# An antibody Fv against a DUF3887 domain

This site on a DUF3887 domain-containing protein from Flavobacteriales mixes aromatic rings with glutamates and small hydroxyl groups. A binder has to cover the hydrophobic surface while leaving each polar group with a partner or with water. All effects on binding described here, like the structures, are computed rather than measured.

Target: MKTSIKILALMLMMITSCDMNTRLTTTELTEQVQEHILEKWEELYSEEELDEVELKSFILVHKSDNEYSGVLETIEYGEEYSYTVSVIYDGEYFSWEILY

Starting Fv: VH: QVQLVQSGAEVKKPGASVKVSCKASGYTFDNYVISWVRQAPGQGIEWMGWISSFLDETNYAQKVQGRVTMTTDRSTSTAYMDLRSLRSDDTAVYYCARGPRLGLFGILRGYTMDVWGQGTTVTVSS VL: DVVMTQSPLSLPVTLGQPASISCRSSQSLLLNNSINLLNWFQQRPGQSPRRLIYKASNRDSGVPDRFSGSGSGTDFTLKISRVEAEDVGFYYCMQGLQDPPTFGGGTKVEIK

The two are predicted to dock like this:
């Protein structure tokens, strides 16, 4: 086995940044990626399921060039979860993937 | 109440197969992984693999890879572990255990085993 | 695979006295600088294992408060503040961060 925990990431959608003339800062990118994650939750889960889910934090760190690494922390059904998130952002489009 | 109930004890000859069942009740079967472990007499606990019906995935320990098949039946909330080409060192108590609740997007996060079956003794002798 | 090393292997204790079991892992069990994925199980004689502690320090429902878990990274401890007769049996740690999950070799707790 190559990985310690199997991860089935959802298919990522490329999202156009709101300001196409300037590159988003890491803080601005974090806000847009978080908003898109929340939109995906609303698509995938019922209102009853989402009542049991709380976003605690989402943090990105710029790794290099277009690559960002993030940590998404939630409380889901009373338990704490911590996800590693990969974000690719080229100044115009971004995508994200939950790794584990 | 959450419960895992396993099939009864088995006595087998070397070279045979055994299929152990694990019936789950009291929770949404698809939200959790089922793990299988075994414990040889007087020994510690050895992980054999897990299965997720939601992810439609299995993961087997290297030691039993090629001899084990794990399956589920969603309609009965039952997991199965089929171990083939039995050897005397497969003699053990086999447990199913409920793994972690799958996180958002179905991603498996951190192994644990919060509810255990009662165990199924499998004896392999000539 | 992550190697889990428990000590002691055998722990004779006097009723009412404290007991302490150590578990060390060959790799850090700290996920994202936040969550230690270390479990403790109790196996009483003739019974299936029971989870006592998850995420290093969280007691499972119905576990008496004399049981506590502590530690982070690679070093973890299970403590029983006052051992009772029902605490006899085997105790196992298990790491849940890396695939495959791996168990410690166990610690036998017995009344002397």
């Amino acid at each position: 086995m190559k990985t310690s925990i199997k991860i089935l990431a959802l298919m990522l959608m490329m999202i156009t940044s709101c300001d196409m003339n300037t590159r988003l800062t890491t803080t601005e990118l974090t806000e847009q990626v978080q908003e898109h994650i929340l939109e995906k939750w609303e698509e995938l889960y019922s209102e009853e399921e989402l009542d049991e889910v709380e976003l605690k934090s989402f943090i990105l760190v710029h790794k290099s060039d277009n690559e960002y690494s993030g940590v998404l922390e939630t409380i889901e059904y009373g338990e704490e979860y911590s996800y590693t998130v990969s974000v690719i952002y080229d100044g115009e489009y971004f995508s994200w993937e939950i790794l584990y | 109440q959450v419960q895992l109930v396993q099939s009864g004890a088995e006595v087998k000859k070397p070279g045979a197969s055994v299929k152990v069942s694990c019936k789950a009740s009291g929770y949404t079967f698809d939200n959790y992984v089922i793990s299988w472990v075994r414990q040889a007499p007087g020994q510690g606990i050895e992980w054999m693999g897990w299965i997720s019906s939601f992810l439609d995935e299995t993961n087997y320990a290297q030691k039993v890879q090629g001899r084990v098949t794990m399956t589920t039946d969603r309609s009965t909330s039952t997991a199965y572990m089929d171990l083939r080409s039995l050897r005397s060192d497969d003699t053990a108590v086999y447990y199913c255990a409920r793994g972690p609740r799958l996180g958002l997007f179905g991603i498996l996060r951190g192994y644990t085993m919060d509810v255990w079956g009662q165990g199924t003794t499998v004896t392999v002798s000539s | 695979d992550v190697v889990m090393t428990q000590s002691p292997l055998s722990l004779p204790v006097t009723l009412g006295q404290p007991a302490s079991i150590s578990c060390r892992s060959s790799q850090s069990l700290l996920l994202n600088n936040s969550i230690n994925l270390l479990n403790w199980f109790q196996q009483r004689p003739g019974q299936s294992p029971r989870r006592l502690i998850y995420k290093a320090s969280n007691r499972d429902s119905g576990v008496p408060d004399r049981f506590s878990g502590s530690g982070s990274g690679t070093d973890f401890t299970l403590k029983i503040s006052r051992v009772e007769a029902e605490d006899v049996g085997f105790y196992y740690c298990m790491q849940g961060l890396q695939d495959p999950p791996t168990f410690g070799g166990g610690t036998k707790v017995e009344i002397k």

Binder residues carry H: or L: for the heavy or light chain, and target residues have no prefix. Numbering is sequential along each chain. Each mutant is built on the template, the best design so far.

## CDR-H3 and the neighbouring loops

H:I107Q/L:L31F/L:D99A changes H:Ile107, which lies against Tyr83, Ile98 and Tyr100, along with L:Leu31 on Ser82 and L:Asp99, which grazes Met1. With these mutations in place, the binder is predicted to bind about as well as before. The pose shifts: glutamine meets Tyr81, Tyr83 and Tyr100, both new light-chain residues lack steady contacts, and hydrogen bonds to Ser82 and Glu73 disappear. New polar contacts with Glu49 and Glu79 may compensate. The template stays.

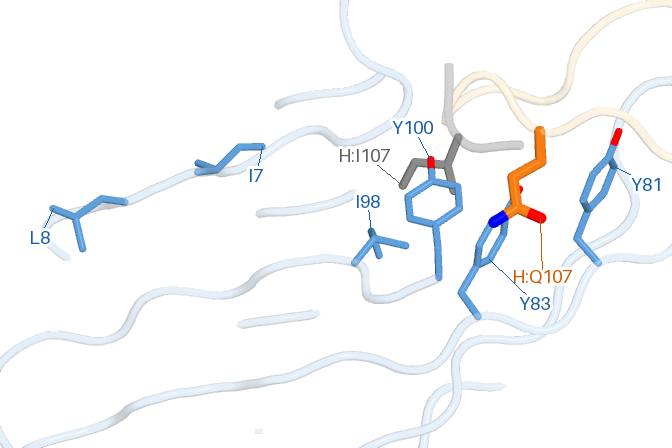
H:I107Q near Tyr81, Tyr83, Ile98 and Tyr100, with the old side chain gray, the new one orange and target residues blue. These views use one predicted model apiece and draw its polar contacts as dashes; a bond that most other predictions lack is treated as absent in the text.

In H:R101K/H:L108A/L:S34E, the original arginine rests on Tyr77 and makes a backbone hydrogen bond to Tyr81, the leucine has no steady contact, and the serine bonds to Glu73. Against the template, this mutant loses on predicted affinity. It has no reliable pose, though repulsion between L:Glu34 and Glu73 is a plausible cause.

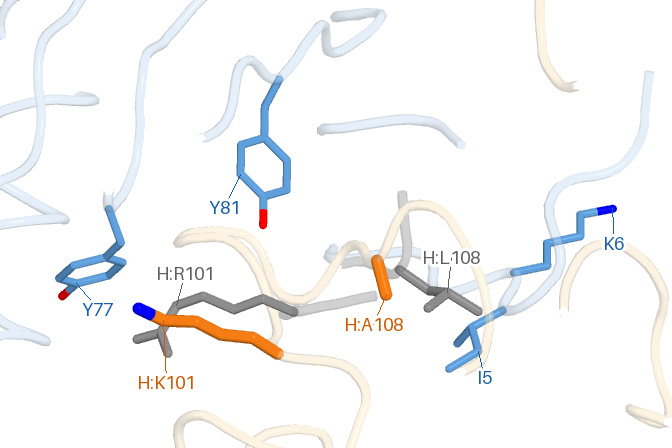
H:R101K/H:L108A with Ile5, Lys6, Tyr77 and Tyr81.

H:F54M/H:I107G replaces H:Phe54, which has no steady partner, and removes the side chain lying on Tyr83, Ile98 and Tyr100. Introducing the pair decreases modelled affinity. The binding mode is uncertain, but glycine may cost packing and loosen CDR-H3.

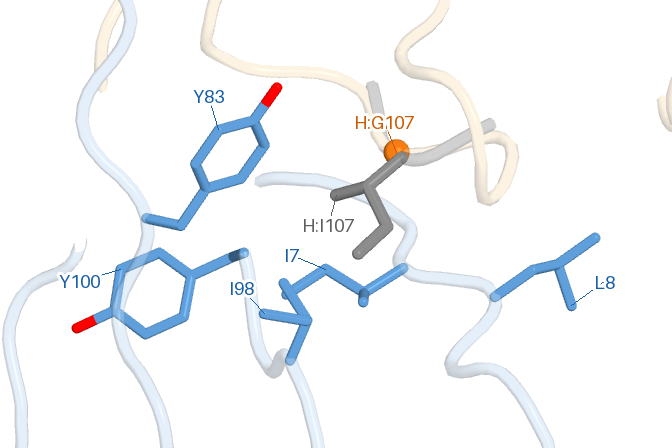
H:I107G laid onto the template's pose, near Tyr83, Ile98 and Tyr100.

H:F54M/H:G103P/L:L37Y alters two residues without steady contacts, plus H:Gly103, which brushes Glu76, Tyr81 and Tyr83. The combination is expected to raise affinity greatly, and it becomes the template. In a shifted pose, H:Pro103 sits against Tyr81 and Tyr83, L:Tyr37 grazes Glu80, and H:Met54 stays unengaged. H:Glu57 gains Lys2, Val53 passes from H:Leu104 to H:Phe105, and H:Ile107 and L:Leu31 give up packing on Ile98 and Ser82, respectively. Proline probably offers the tyrosines a nonpolar ring while stiffening the loop, although its contribution is not isolated.

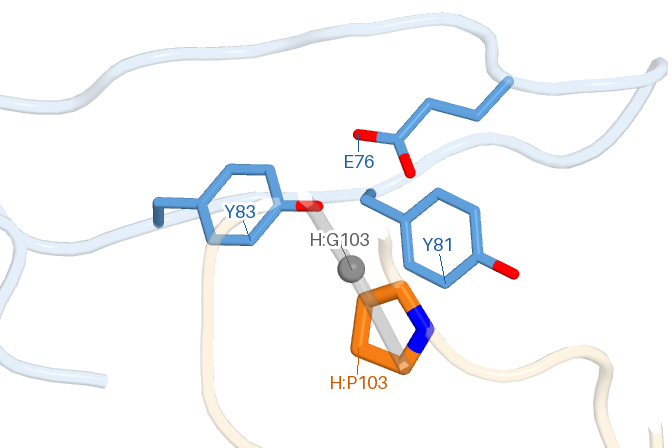
H:G103P with Glu76, Tyr81 and Tyr83.

H:Y32F/H:I107G/H:L108P acts on a template where H:Ile107 touches Thr3 and Tyr100, H:Leu108 touches Met1, and H:Tyr32 has no steady partner. In the model, this mutant seems to bind less strongly. The pose moves, glycine only skims Tyr100, and proline leaves Met1. H:Arg109 gains a hydrogen bond to the Ser82 backbone while H:Glu57 loses its bond to Lys2. Reduced CDR-H3 packing is a likely cost.

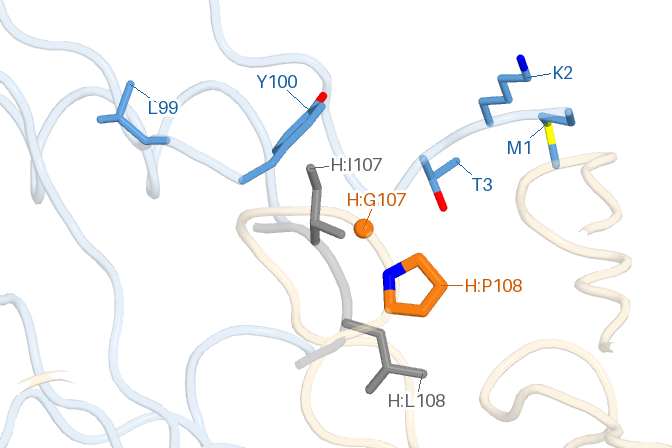
H:I107G/H:L108P with Met1, Thr3 and Tyr100.

## CDR-L1 along the target's strands

L:L31K/L:N32D/L:I35L changes a loop in which L:Leu31 grazes Ser82, L:Asn32 touches Val71 and hydrogen-bonds to Ser82 and Thr84, and L:Ile35 covers Glu80, Tyr81 and Ser82. With these mutations, predicted binding is far worse, and no dependable pose emerges. Aspartate lacks the amide's hydrogen-bond donor and brings negative charge to an acidic surface, which may explain part of the loss.

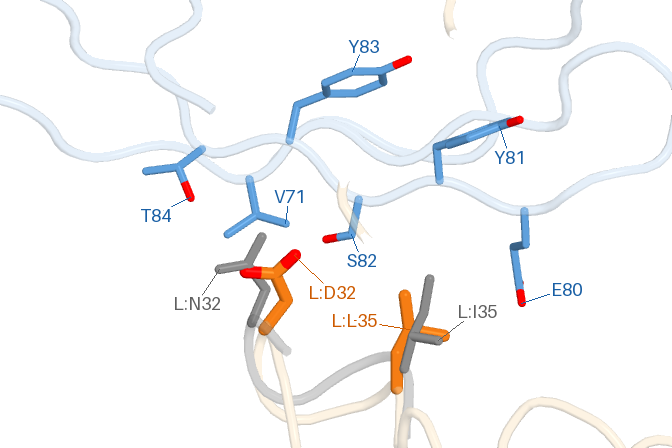
L:N32D/L:I35L laid onto the template's pose, with Val71, Glu80, Ser82 and Thr84.

H:I107G/L:L31F removes the side chain on Thr3 and Tyr100 and enlarges the one grazing Ser82. Against the template, it loses on computed affinity. Phenylalanine settles on Ser82 in a shifted pose, but glycine hardly reaches Tyr100 and the bond from H:Glu57 to Lys2 breaks. The added light-chain contact apparently cannot offset these losses.

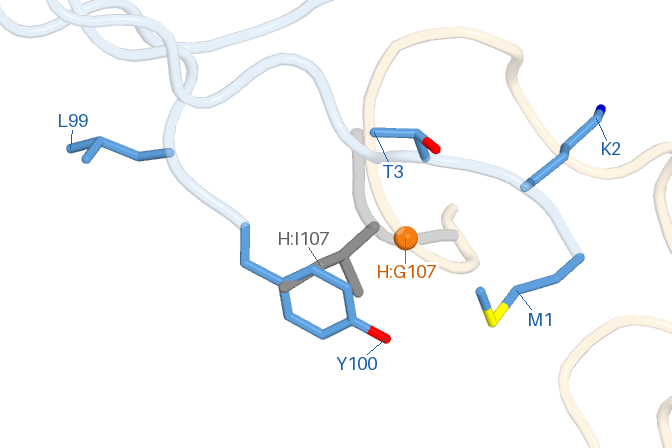
H:I107G with Met1, Lys2, Thr3 and Tyr100.

## CDR-H1 and the tip of CDR-H3

H:D30T/H:N31D moves a negative charge along CDR-H1, between positions with no steady target contact. Introducing it increases predicted affinity, and this mutant becomes the template. Neither new residue engages the target, but H:Leu104 gains Tyr77 and H:Phe105 gains Leu50, while H:Glu57 releases Lys2. The benefit may be indirect, through the seating of CDR-H3, but the contacts do not show how.

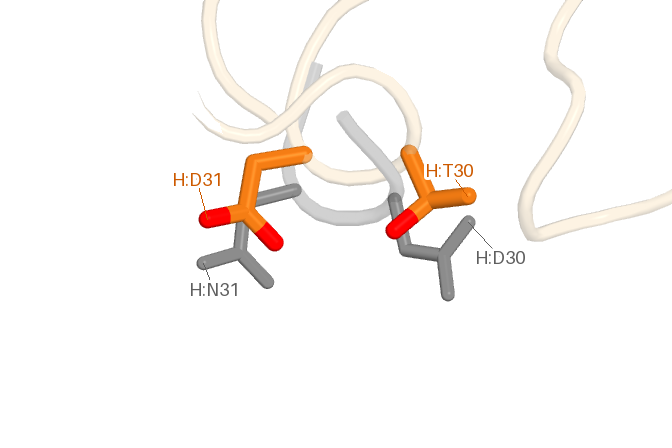
H:D30T/H:N31D, with no target residue close enough to draw.

H:I107G/H:L108P changes H:Ile107, now resting on Met1, and H:Leu108, now without a steady partner. The pair is expected to lower affinity sharply. Glycine brushes Tyr100, proline finds no partner, and H:Phe105 loses Leu50. Both substitutions alter backbone preferences, so they may distort the loop tip.

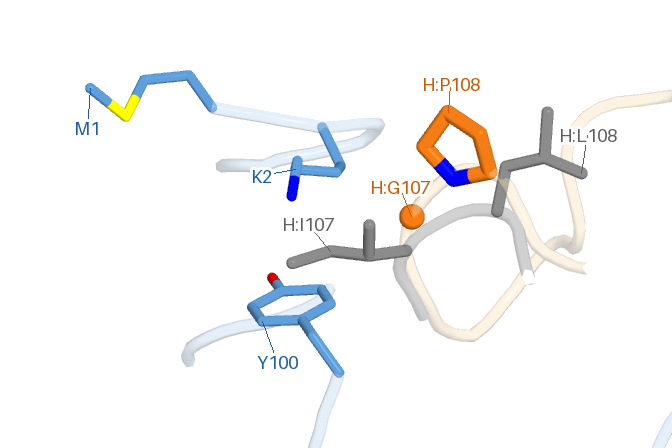
H:I107G/H:L108P with Met1, Lys2 and Tyr100.

H:R101Y/H:F105L/L:L31F replaces the arginine at Tyr77 and Tyr81, the leucine near Ser82, and H:Phe105. That residue nests among Leu10, Trp41, Tyr45, Leu50, Val53, Thr74, Glu76 and Tyr83, with a backbone hydrogen bond to Tyr83. The mutant seems, by prediction, to bind far less strongly, and its pose is unresolved. Leucine probably underfills this largely hydrophobic pocket, though the other mutations may contribute.

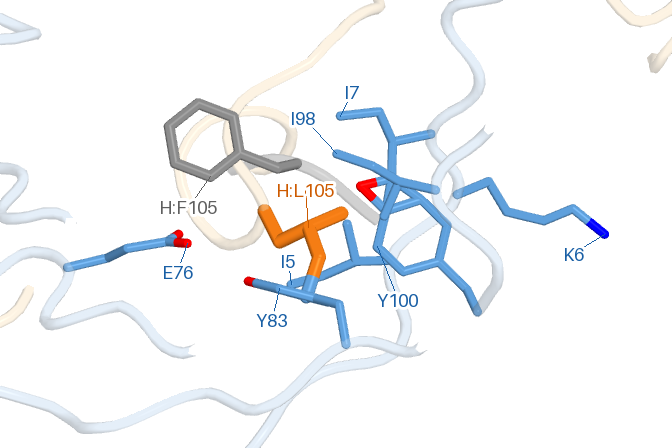
H:F105L with Ile7, Glu76, Tyr83 and Ile98.

H:I107G/L:N33D removes the side chain on Met1 and adds charge at L:Asn33, which has no steady contact. With both in place, modelled binding is far worse. There is no reliable pose to inspect, but a looser CDR-H3 and repulsion from the acidic target are both possible.

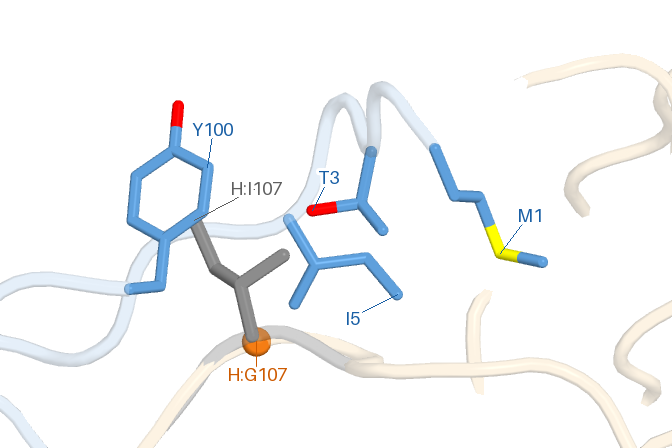
H:I107G with Met1, Thr3, Ile5 and Tyr100.

H:Y32F/H:V33L makes conservative changes to two CDR-H1 residues that lack steady target contacts. Against the template, it loses heavily on predicted affinity and has no settled pose. Contacts do not explain this; these residues may support the neighbouring loops.

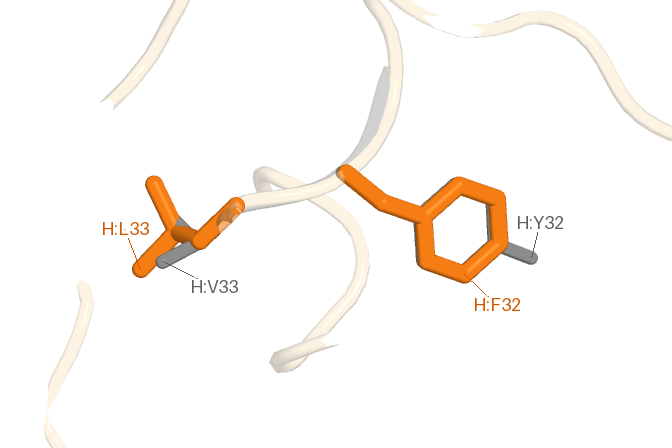
H:Y32F/H:V33L laid onto the template's pose, with no target residue close enough to draw.

## The CDR-H3 flank and the light-chain rim

In H:L108P/L:L31F/L:P101L, the original L:Leu31 lightly touches Ser82, and the other two residues have no steady partners. Introducing these mutations decreases computed affinity. L:Phe31 rests on Ser82 and H:Ile107 regains Tyr100, but H:Phe105 loses Leu50. H:Pro108 and L:Leu101 stay unengaged, so any effect of theirs probably comes through loop shape.

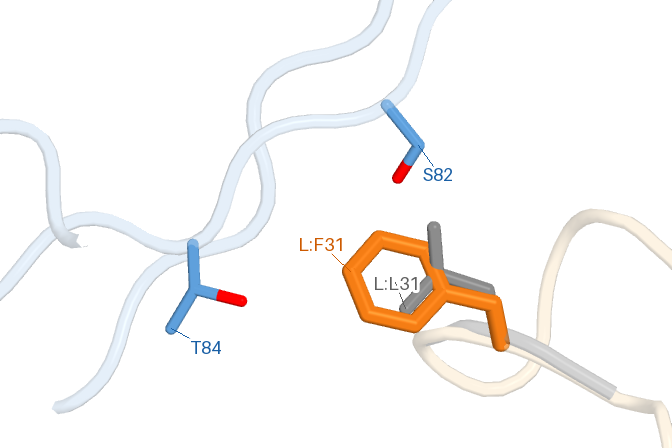
L:L31F with Ser82 and Thr84.

H:T58A/H:L108P/L:L31F changes the same two leucines, along with H:Thr58, which has no steady contact. This set is expected to lower affinity greatly. Alanine stays unengaged, proline grazes Tyr81, and phenylalanine grazes Glu80. In the shifted pose, H:Leu104 trades Tyr77 for Trp41 and Val53, H:Arg101 loses its bond to Tyr81, and H:Pro103 leaves Tyr83. The weaker hold on the tyrosines likely matters, as may the approach of H:Asp31 to the like-charged Glu49.

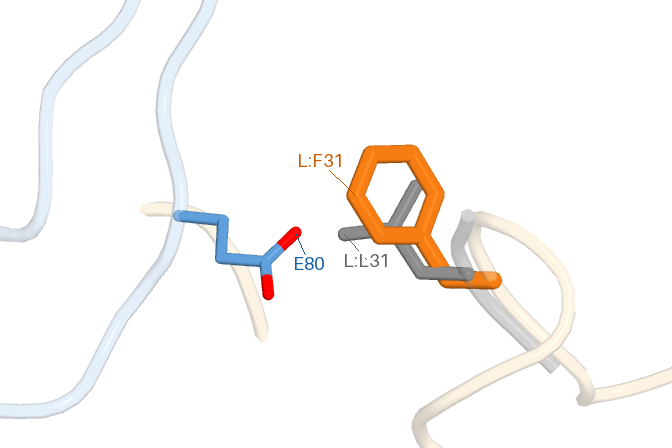
L:L31F near Glu80, with the template laid onto the mutant's pose.

H:I107G/L:L31F/L:N33D changes the isoleucine on Met1, the leucine near Ser82 and the unengaged L:Asn33. In the model, it seems to bind far less strongly than the template. Phenylalanine lies on Ser82, aspartate finds no partner, glycine skims Tyr100, and H:Phe105 again loses Leu50. A disturbed CDR-H3 tip is a plausible cause, perhaps compounded by the added charge.

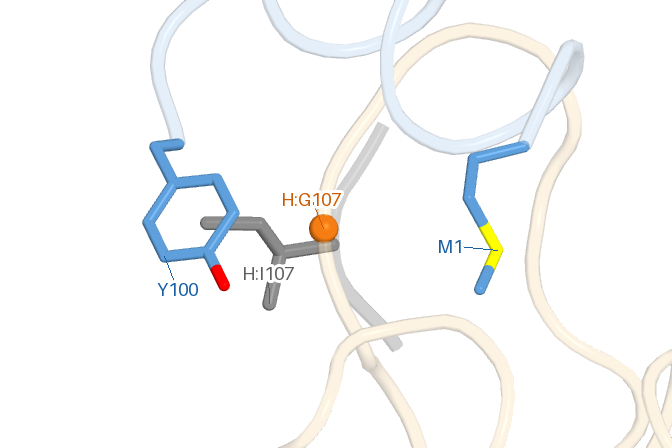
H:I107G with Met1 and Tyr100.

## The whole interface

The best design carries H:D30T/H:N31D/H:F54M/H:G103P/L:L37Y. It is predicted to bind far better than the starting Fv, with a confidently modelled interface.

Final Fv: VH: QVQLVQSGAEVKKPGASVKVSCKASGYTFTDYVISWVRQAPGQGIEWMGWISSMLDETNYAQKVQGRVTMTTDRSTSTAYMDLRSLRSDDTAVYYCARGPRLPLFGILRGYTMDVWGQGTTVTVSS VL: DVVMTQSPLSLPVTLGQPASISCRSSQSLLLNNSINYLNWFQQRPGQSPRRLIYKASNRDSGVPDRFSGSGSGTDFTLKISRVEAEDVGFYYCMQGLQDPPTFGGGTKVEIK

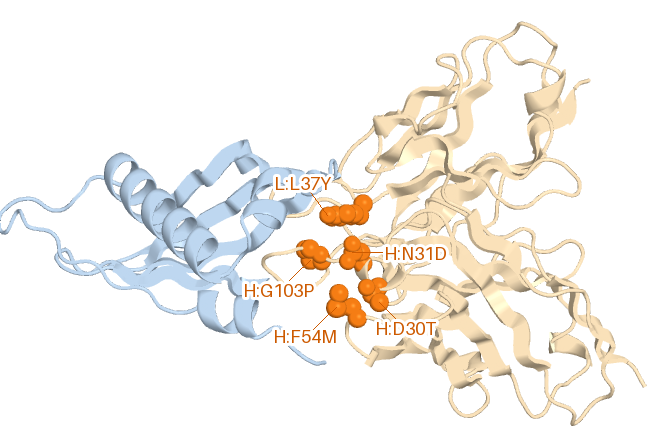
The final complex, with the target pale blue, the binder pale orange and side chains that differ from the start as orange spheres.

The predictions favor a hydrophobic, well-ordered CDR-H3 tip: a proline at H:103 against Tyr81 and Tyr83, an aliphatic H:Leu104 on Tyr45, Glu76 and Tyr77, and an aromatic H:Phe105 filling the pocket around Trp41, Leu50 and Val53. The long side chains of H:Arg101 and H:Arg109 flank it on Tyr77 and Tyr100.

On the light chain, they favor neutral hydrogen-bonding groups, with L:Asn32 at Ser82 and Thr84 and L:Ser34 at Glu73. Nonpolar L:Ile35 lies along the strand, and positive L:Lys55 pairs with Glu79. In CDR-H1, they favor H:Thr30 with H:Asp31, keeping H:Tyr32 and H:Val33.

They disfavor mutants with glycine at H:107, proline at H:108, a smaller residue at H:105 or new acids in CDR-L1, and phenylalanine at L:31 brings no evident gain. Glutamine at H:107 appears tolerated in the starting Fv. Because every mutation comes with others, each of these preferences is an inference from combinations.